Engineer: The target is the N-terminal domain of an AHSA1-like Hsp90 ATPase activator from a flowering plant. Where does our 63-residue minibinder sit?

Target: MEEEKKKEGSYRYWVREATADAAPPPQPQKLTNNDVASNAPALGSLWNQAGTWEEKNITKWATDRLKELLVSVGSLQFSSGKAEIIDVNRCVGDAFLVTVRNKKRVGYTYELSLKVQGEWSFEEDTKKVKGSLDIPEFSFGELDDLEVNVKLSEDKELSQQLKQQVRLDMKQFLEPIRLKLGQFEQELKDR

Starting binder: NDYIIDIYRENGRLYLNFRFKDDKKVSEKKRKRIKRISKFMEKYFGDASDEEAYEIFEKLFEQ

Computed backbone of the complex, before any changes:
Amino acid sequence: MEEEKKKEGSYRYWVREATADAAPPPQPQKLTNNDVASNAPALGSLWNQAGTWEEKNITKWATDRLKELLVSVGSLQFSSGKAEIIDVNRCVGDAFLVTVRNKKRVGYTYELSLKVQGEWSFEEDTKKVKGSLDIPEFSFGELDDLEVNVKLSEDKELSQQLKQQVRLDMKQFLEPIRLKLGQFEQELKDR
Amino acid sequence: NDYIIDIYRENGRLYLNFRFKDDKKVSEKKRKRIKRISKFMEKYFGDASDEEAYEIFEKLFEQ
């Protein structure tokens, strides 16, 4: 709203001419929808490194790394069954790494759904089970409060007693998942 | 620019409130991205000026 003034579209600070050879009037950078911050260090860089902001777009790395770590949880054995994380069905979010005045800050927020399948012994039979472990939203620094929701697929042929046991067993994936996410947080901090 | 950012400060904490110029044109993906950026900024940038906060948001959103 208040960004609509000066030249070319609402810059509040010095406006930057985009030509490589221009000796332009040094104008402040303004807020805009334009690609003013593309690959123009003089345009996209508001301040120098001593007391300014720097950021990196790391969401692609973070998303790819999260998928690797979560699949690497692998399988768990339970007293009456076993299950395995076989895929990451949903991994959507953003990750942030910003340095301001030599202070690095990291963050992320993601939505996850992990595909799980397994087998349980029940009444001397082996029942195959498919489902997911869902984490609707979690952010950096919230791993102590992490929760997973167990969803079972095509479970109408399963008794309620078996479904209850399966849900309890599949919740045991919470701790291995938390550990891998802790590794992810450490790797993000170390970038 | 299809949104307006209202910046509030309460007890030294930064809060970002977004009002969309055309609410029906804003995709859910875009809304979630804005929400994630603002959550990150509210956690760490309470001491930023309004101008700094606005610039940080724009850089993160343009990625």

Analyst: Against a beta sheet. The binder's first helix lays Phe40 on target Phe96 and Val98, while binder Arg36 pairs with target Asp94 and Glu111. All structures and binding changes here are computed predictions, not measurements.

Engineer: If the binder gets Tyr44Gln and Glu55Gln, does binding suffer?

Analyst: No, predicted binding improves, and this becomes the parent. Gln44 keeps tyrosine's contacts and adds a backbone hydrogen bond to target Arg105. Neutral Gln55, on the second helix, settles against target Trp47. The binder shifts, gaining salt bridges to target Glu137, Glu142 and Arg105. Neither mutation can be credited alone.

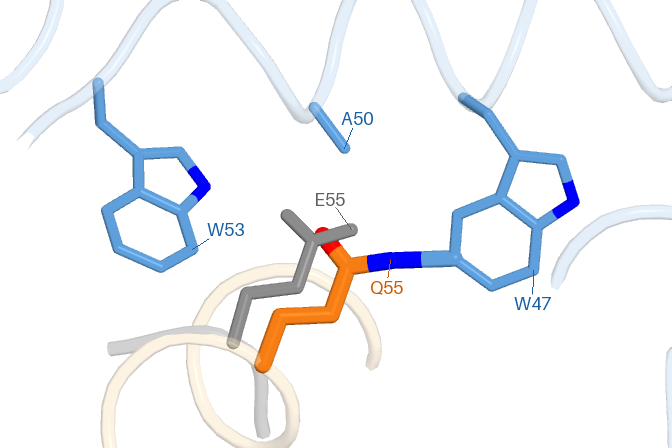
Glu55Gln, with the old side chain gray, the new orange, and target Trp47, Ala50 and Trp53 blue. In every panel, a dashed line is a polar contact in that particular model; some don't hold up in repeat predictions, and the text doesn't count them.

Engineer: Does binding rise after Arg19Glu, Arg36Lys and Glu52Thr?

Analyst: No, it is predicted to fall, so the parent stays. Lys36 keeps the salt bridge to target Asp94 but loses Glu111, perhaps because it lacks arginine's broad charged head. The other mutations give up target Pro28 and the Arg101 salt bridge, so the cause is uncertain.

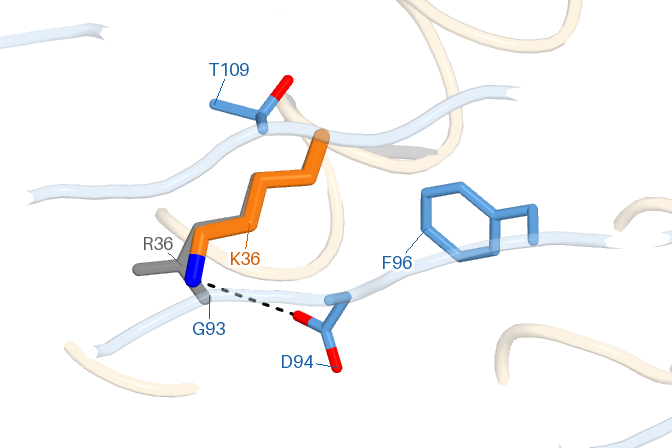
Arg36Lys beside target Gly93, Asp94, Phe96 and Thr109.

Engineer: Is the Asn1His, Ile37Ala, Glu52Leu variant the better binder?

Analyst: No, it is predicted comparable, and ties leave the parent in place. His1 grazes the target, and the smaller Ala37 still reaches target Phe96. Leu52 trades the bridge to target Arg101 for packing against Trp53, which may compensate.

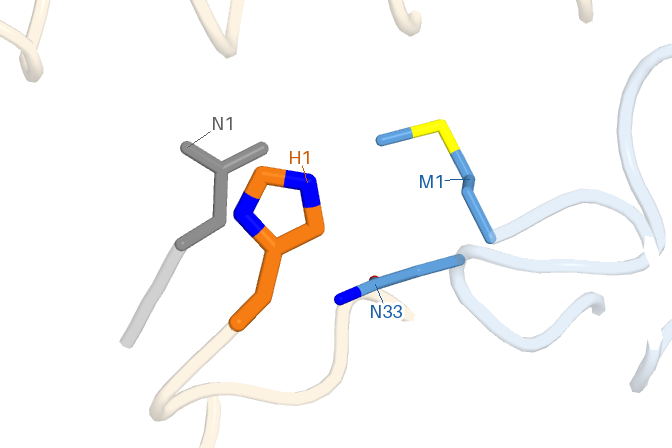
Asn1His near target Met1 and Asn33.

Engineer: Do Ile4Val, Ile5His and Leu16Gln loosen the hold?

Analyst: No, the modelled hold is about the same. Val4 lets go of target Tyr13 and Pro28, while the other strand positions had little or no contact to lose.

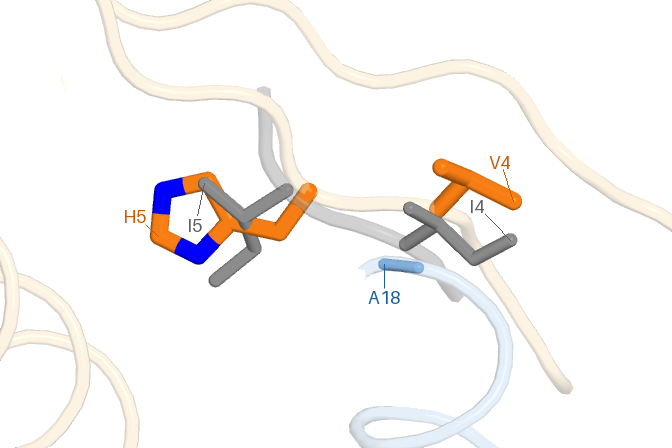
Ile4Val and Ile5His near target Ala18.

Engineer: Would binding suffer with Asn1Ser, Arg19Glu and Tyr54Arg?

Analyst: No, it is expected to hold steady. Binder positions 1 and 54 have no lasting contact either way. Glu19 again leaves target Pro28, suggesting that contact is dispensable.

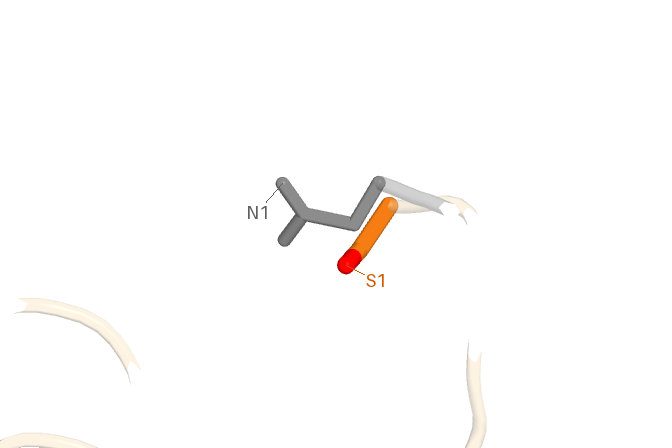
Asn1Ser, with no target residue close enough to show.

Engineer: Tell me whether binding rises after Asp6Leu and Tyr8Val.

Analyst: No, predicted binding stays flat. On the binder's first strand, Leu6 meets target Lys5, Val8 meets target Tyr11, and Ile7 pairs its backbone with target Trp14. The contacts don't explain why these additions bring no gain.

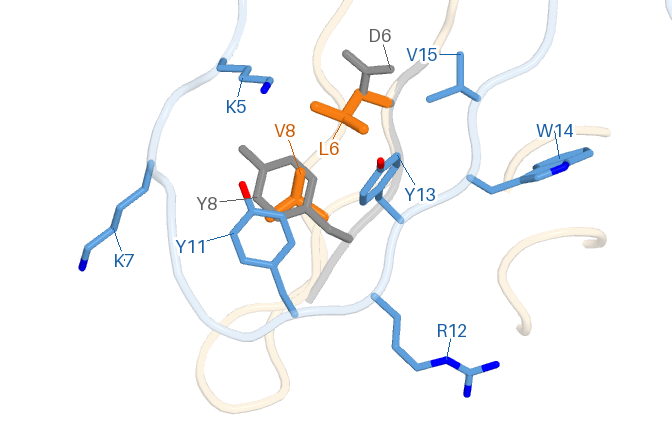
Asp6Leu and Tyr8Val near target Lys5, Tyr11, Tyr13 and Trp14.

Engineer: Do Tyr3Gln, Glu52Arg and Tyr54Leu make a better binder?

Analyst: No, it is predicted far worse, with no reliable placement, and is dropped. Of these residues, only Glu52 had a steady partner, target Arg101. Leucine was tolerated there, so repulsion between arginines is a likelier explanation than the lost bridge alone, though either tyrosine mutation could contribute.

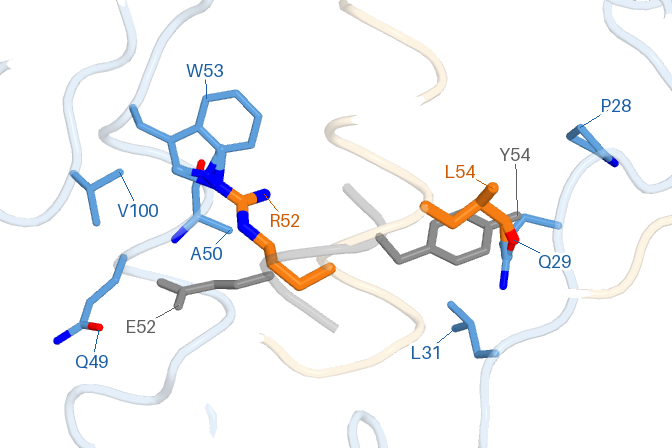
Glu52Arg and Tyr54Leu near target Pro28, Leu31, Trp53 and Val100.

Engineer: Do Asp6Asn, Phe40Glu and Asp47Asn weaken the hold?

Analyst: Yes, the predicted hold drops sharply, leaving no trustworthy pose, so the parent stays. Binder Phe40 lay across target Phe96, Val98 and Arg105 through Gly107, and burying a charge on that largely nonpolar patch is probably costly. Asn47 also removes the charge that paired with target Arg105, so the blame may be shared.

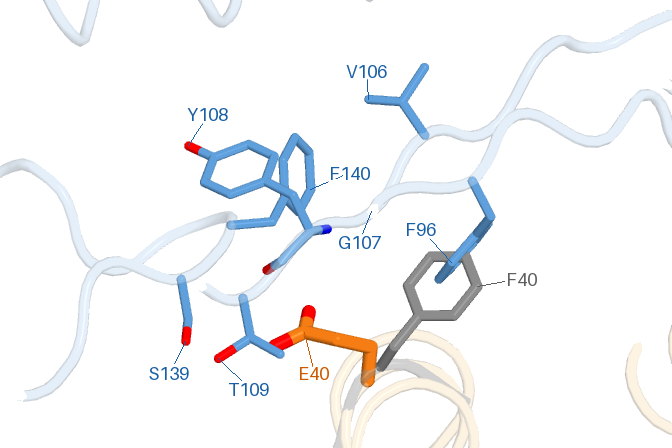
Phe40Glu among target Phe96, Val106, Gly107 and Thr109.

Engineer: With Lys43Leu and Tyr54Gly, does binding suffer?

Analyst: No, computed binding holds steady. Leu43 exchanges a salt bridge to target Glu142 for nonpolar contact with Phe140, plausibly an even trade. Binder position 54 still has no stable partner.

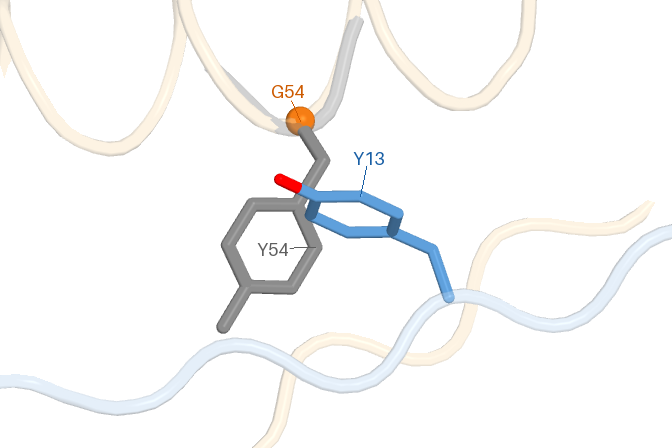
Tyr54Gly near target Tyr13.

Engineer: Does binding rise after Phe18His and Gln63Met?

Analyst: No, it stays level in the prediction. Binder position 18 remains unengaged. The terminal Met63 gives up a hydrogen bond to target Glu55 but lies along Glu55, Lys56 and Asn57, perhaps offsetting the loss.

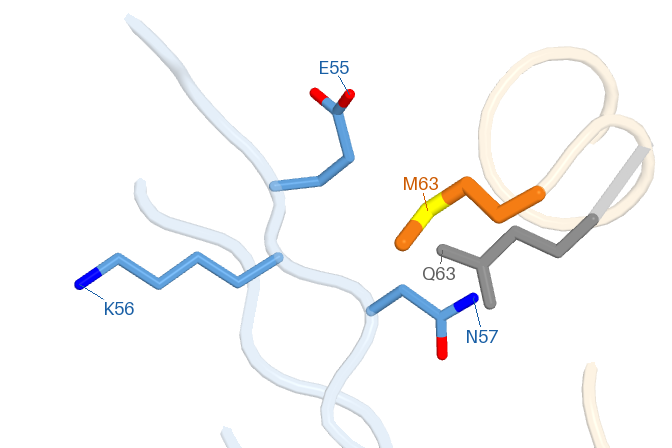
Gln63Met beside target Glu55, Lys56 and Asn57.

Engineer: Is the Asp6Pro, Arg36Lys variant better?

Analyst: No, it is predicted worse and is set aside. Lys36 retains arginine's packing but again loses target Glu111. Both rounds with this mutation decline, suggesting that bridging both acids matters, although proline could also distort the binder's first strand.

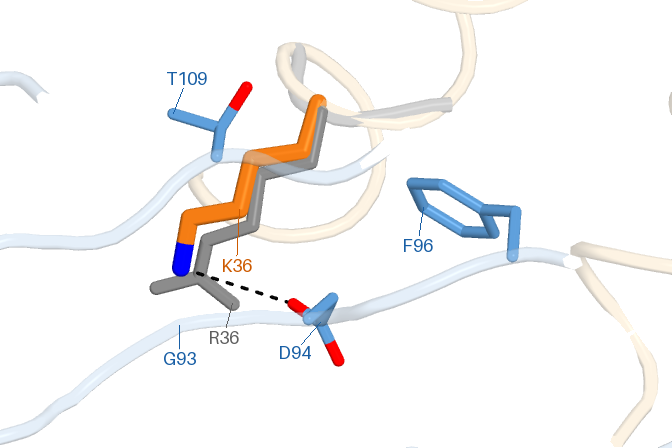
Arg36Lys with target Gly93, Asp94, Phe96 and Thr109.

Engineer: Do Tyr8Met and Phe45Tyr reduce the hold?

Analyst: No, the expected hold is essentially unaffected. In the loop between the binder's helices, Tyr45 keeps an aromatic ring against target Val98 and Arg105, though it loses Val100. Met8, like the tyrosine before it, finds no lasting partner.

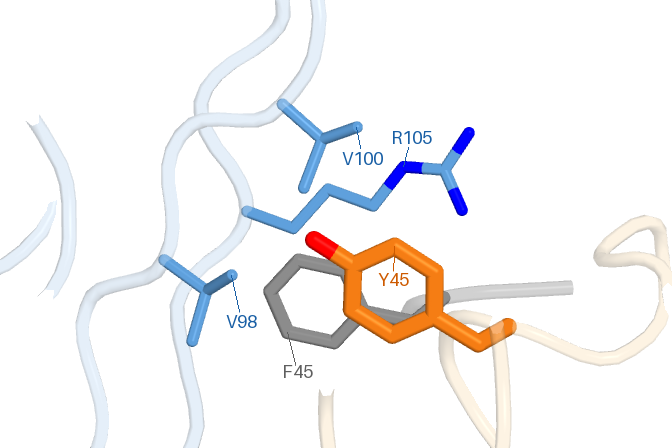
Phe45Tyr beside target Val98, Val100 and Arg105.

Engineer: Would Asp2Glu, Glu51Arg and Gln55Arg hurt binding?

Analyst: No, modelled binding holds steady. Binder positions 2 and 51 stay unengaged. Arg55 leaves target Trp47 and only brushes Trp53, so the Trp47 contact appears optional.

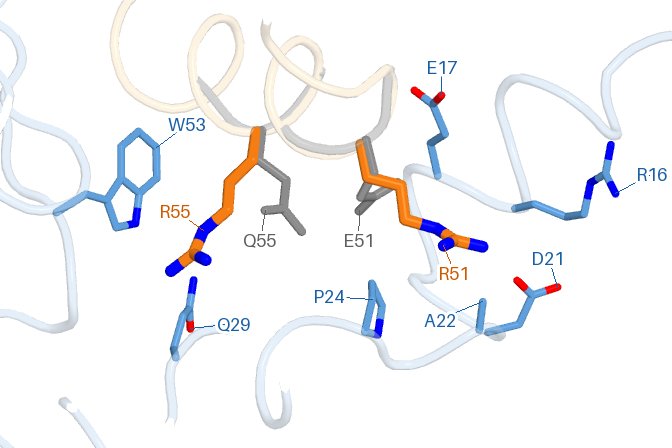
Gln55Arg and Glu51Arg near target Arg16, Asp21, Gln29 and Trp53.

Engineer: Does binding increase after Lys35Arg and Glu51Gly?

Analyst: No, the prediction is flat. Arg35, on the first helix, gains a salt bridge to target Glu137, and Gly51 has no steady contact. The shifted binder loses some packing against target Trp47 and Val98, possibly cancelling the gain.

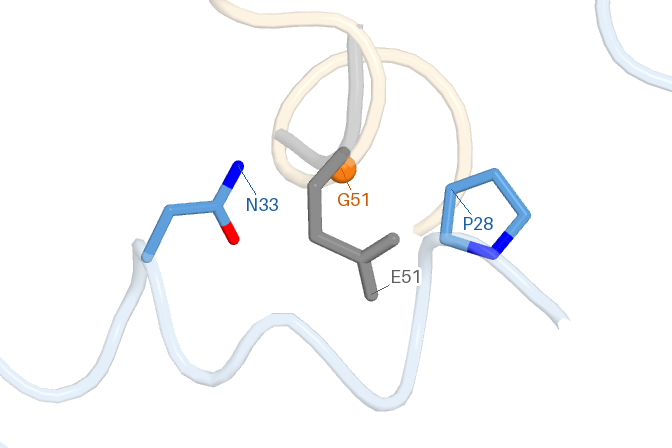
Glu51Gly near target Pro28 and Asn33.

Engineer: Is the Phe20Gln, Lys39Arg variant the stronger binder?

Analyst: No, it is predicted comparable. Arg39 keeps its bonds to target Ser139 and Glu142 but loses Glu137, so either positive side chain seems to serve. Binder position 20 is unengaged in both.

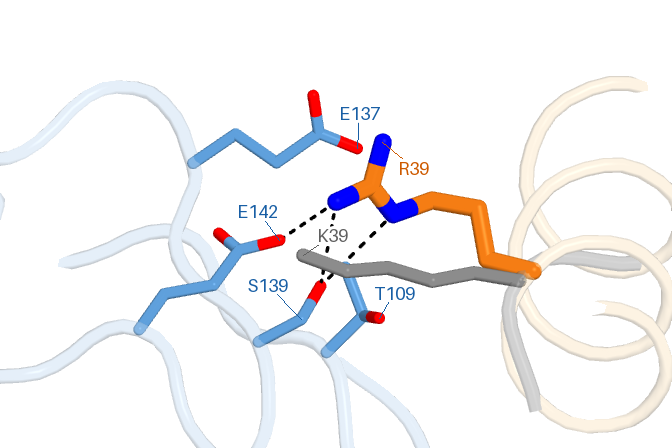
Lys39Arg beside target Thr109, Glu137, Ser139 and Glu142.

Engineer: Do Asp6Tyr, Phe45Leu and Ala48Val loosen the hold?

Analyst: No, the predicted hold becomes firmer, and this becomes the parent. Where aspartate only skimmed target Tyr13, the Tyr6 ring rests against Tyr13, Pro28 and Lys30. Leu45 keeps target Val98 and Arg105 but releases Val100, which binder Val48 picks up. Binder Gln55 gains a hydrogen bond to target Trp53, while binder Gln44 loses one to target Val106. Broader nonpolar packing may explain the gain, but no mutation is tested alone.

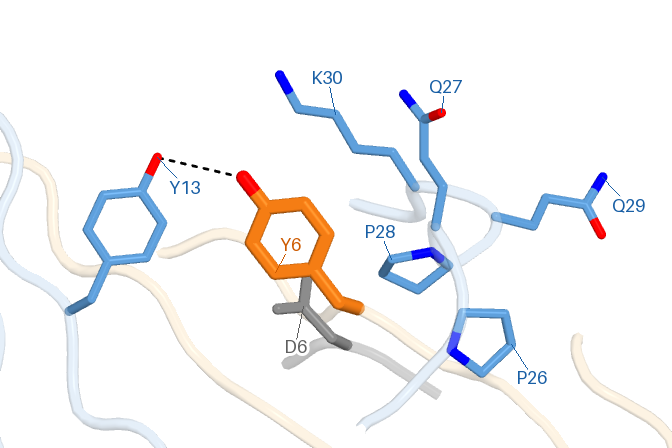
Asp6Tyr beside target Tyr13, Pro28 and Lys30.

Engineer: Which design is best overall?

Analyst: The one carrying Asp6Tyr, Tyr44Gln, Phe45Leu, Ala48Val and Glu55Gln. It is predicted to bind far better than the start, with a confidently modelled interface.

Final binder: NDYIIYIYRENGRLYLNFRFKDDKKVSEKKRKRIKRISKFMEKQLGDVSDEEAYQIFEKLFEQ

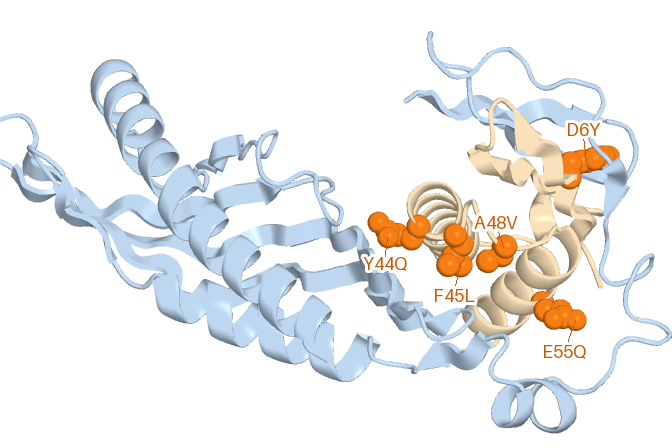
The final complex, with the target pale blue, the binder pale orange and the mutated side chains as orange spheres.

Engineer: What does this target want from a binder?

Analyst: The predictions favor a nonpolar center flanked by complementary charges. Binder Phe40 and Leu60 cover target Phe96 and Val98, with hydrophobic residues at 45 and 48 extending toward target Val100. Around them, binder Arg36 bridges target Asp94 and Glu111, a positive residue at 39 faces target Glu142, and binder Asp47 meets target Arg105. Tyrosine at 6 and glutamines at 44 and 55 are favored in the combinations tried.

The predictions argue against lysine at binder position 36, glutamate at 40 and arginine at 52, though each appears only alongside other mutations. Extra contacts at the rim often leave predicted binding unchanged.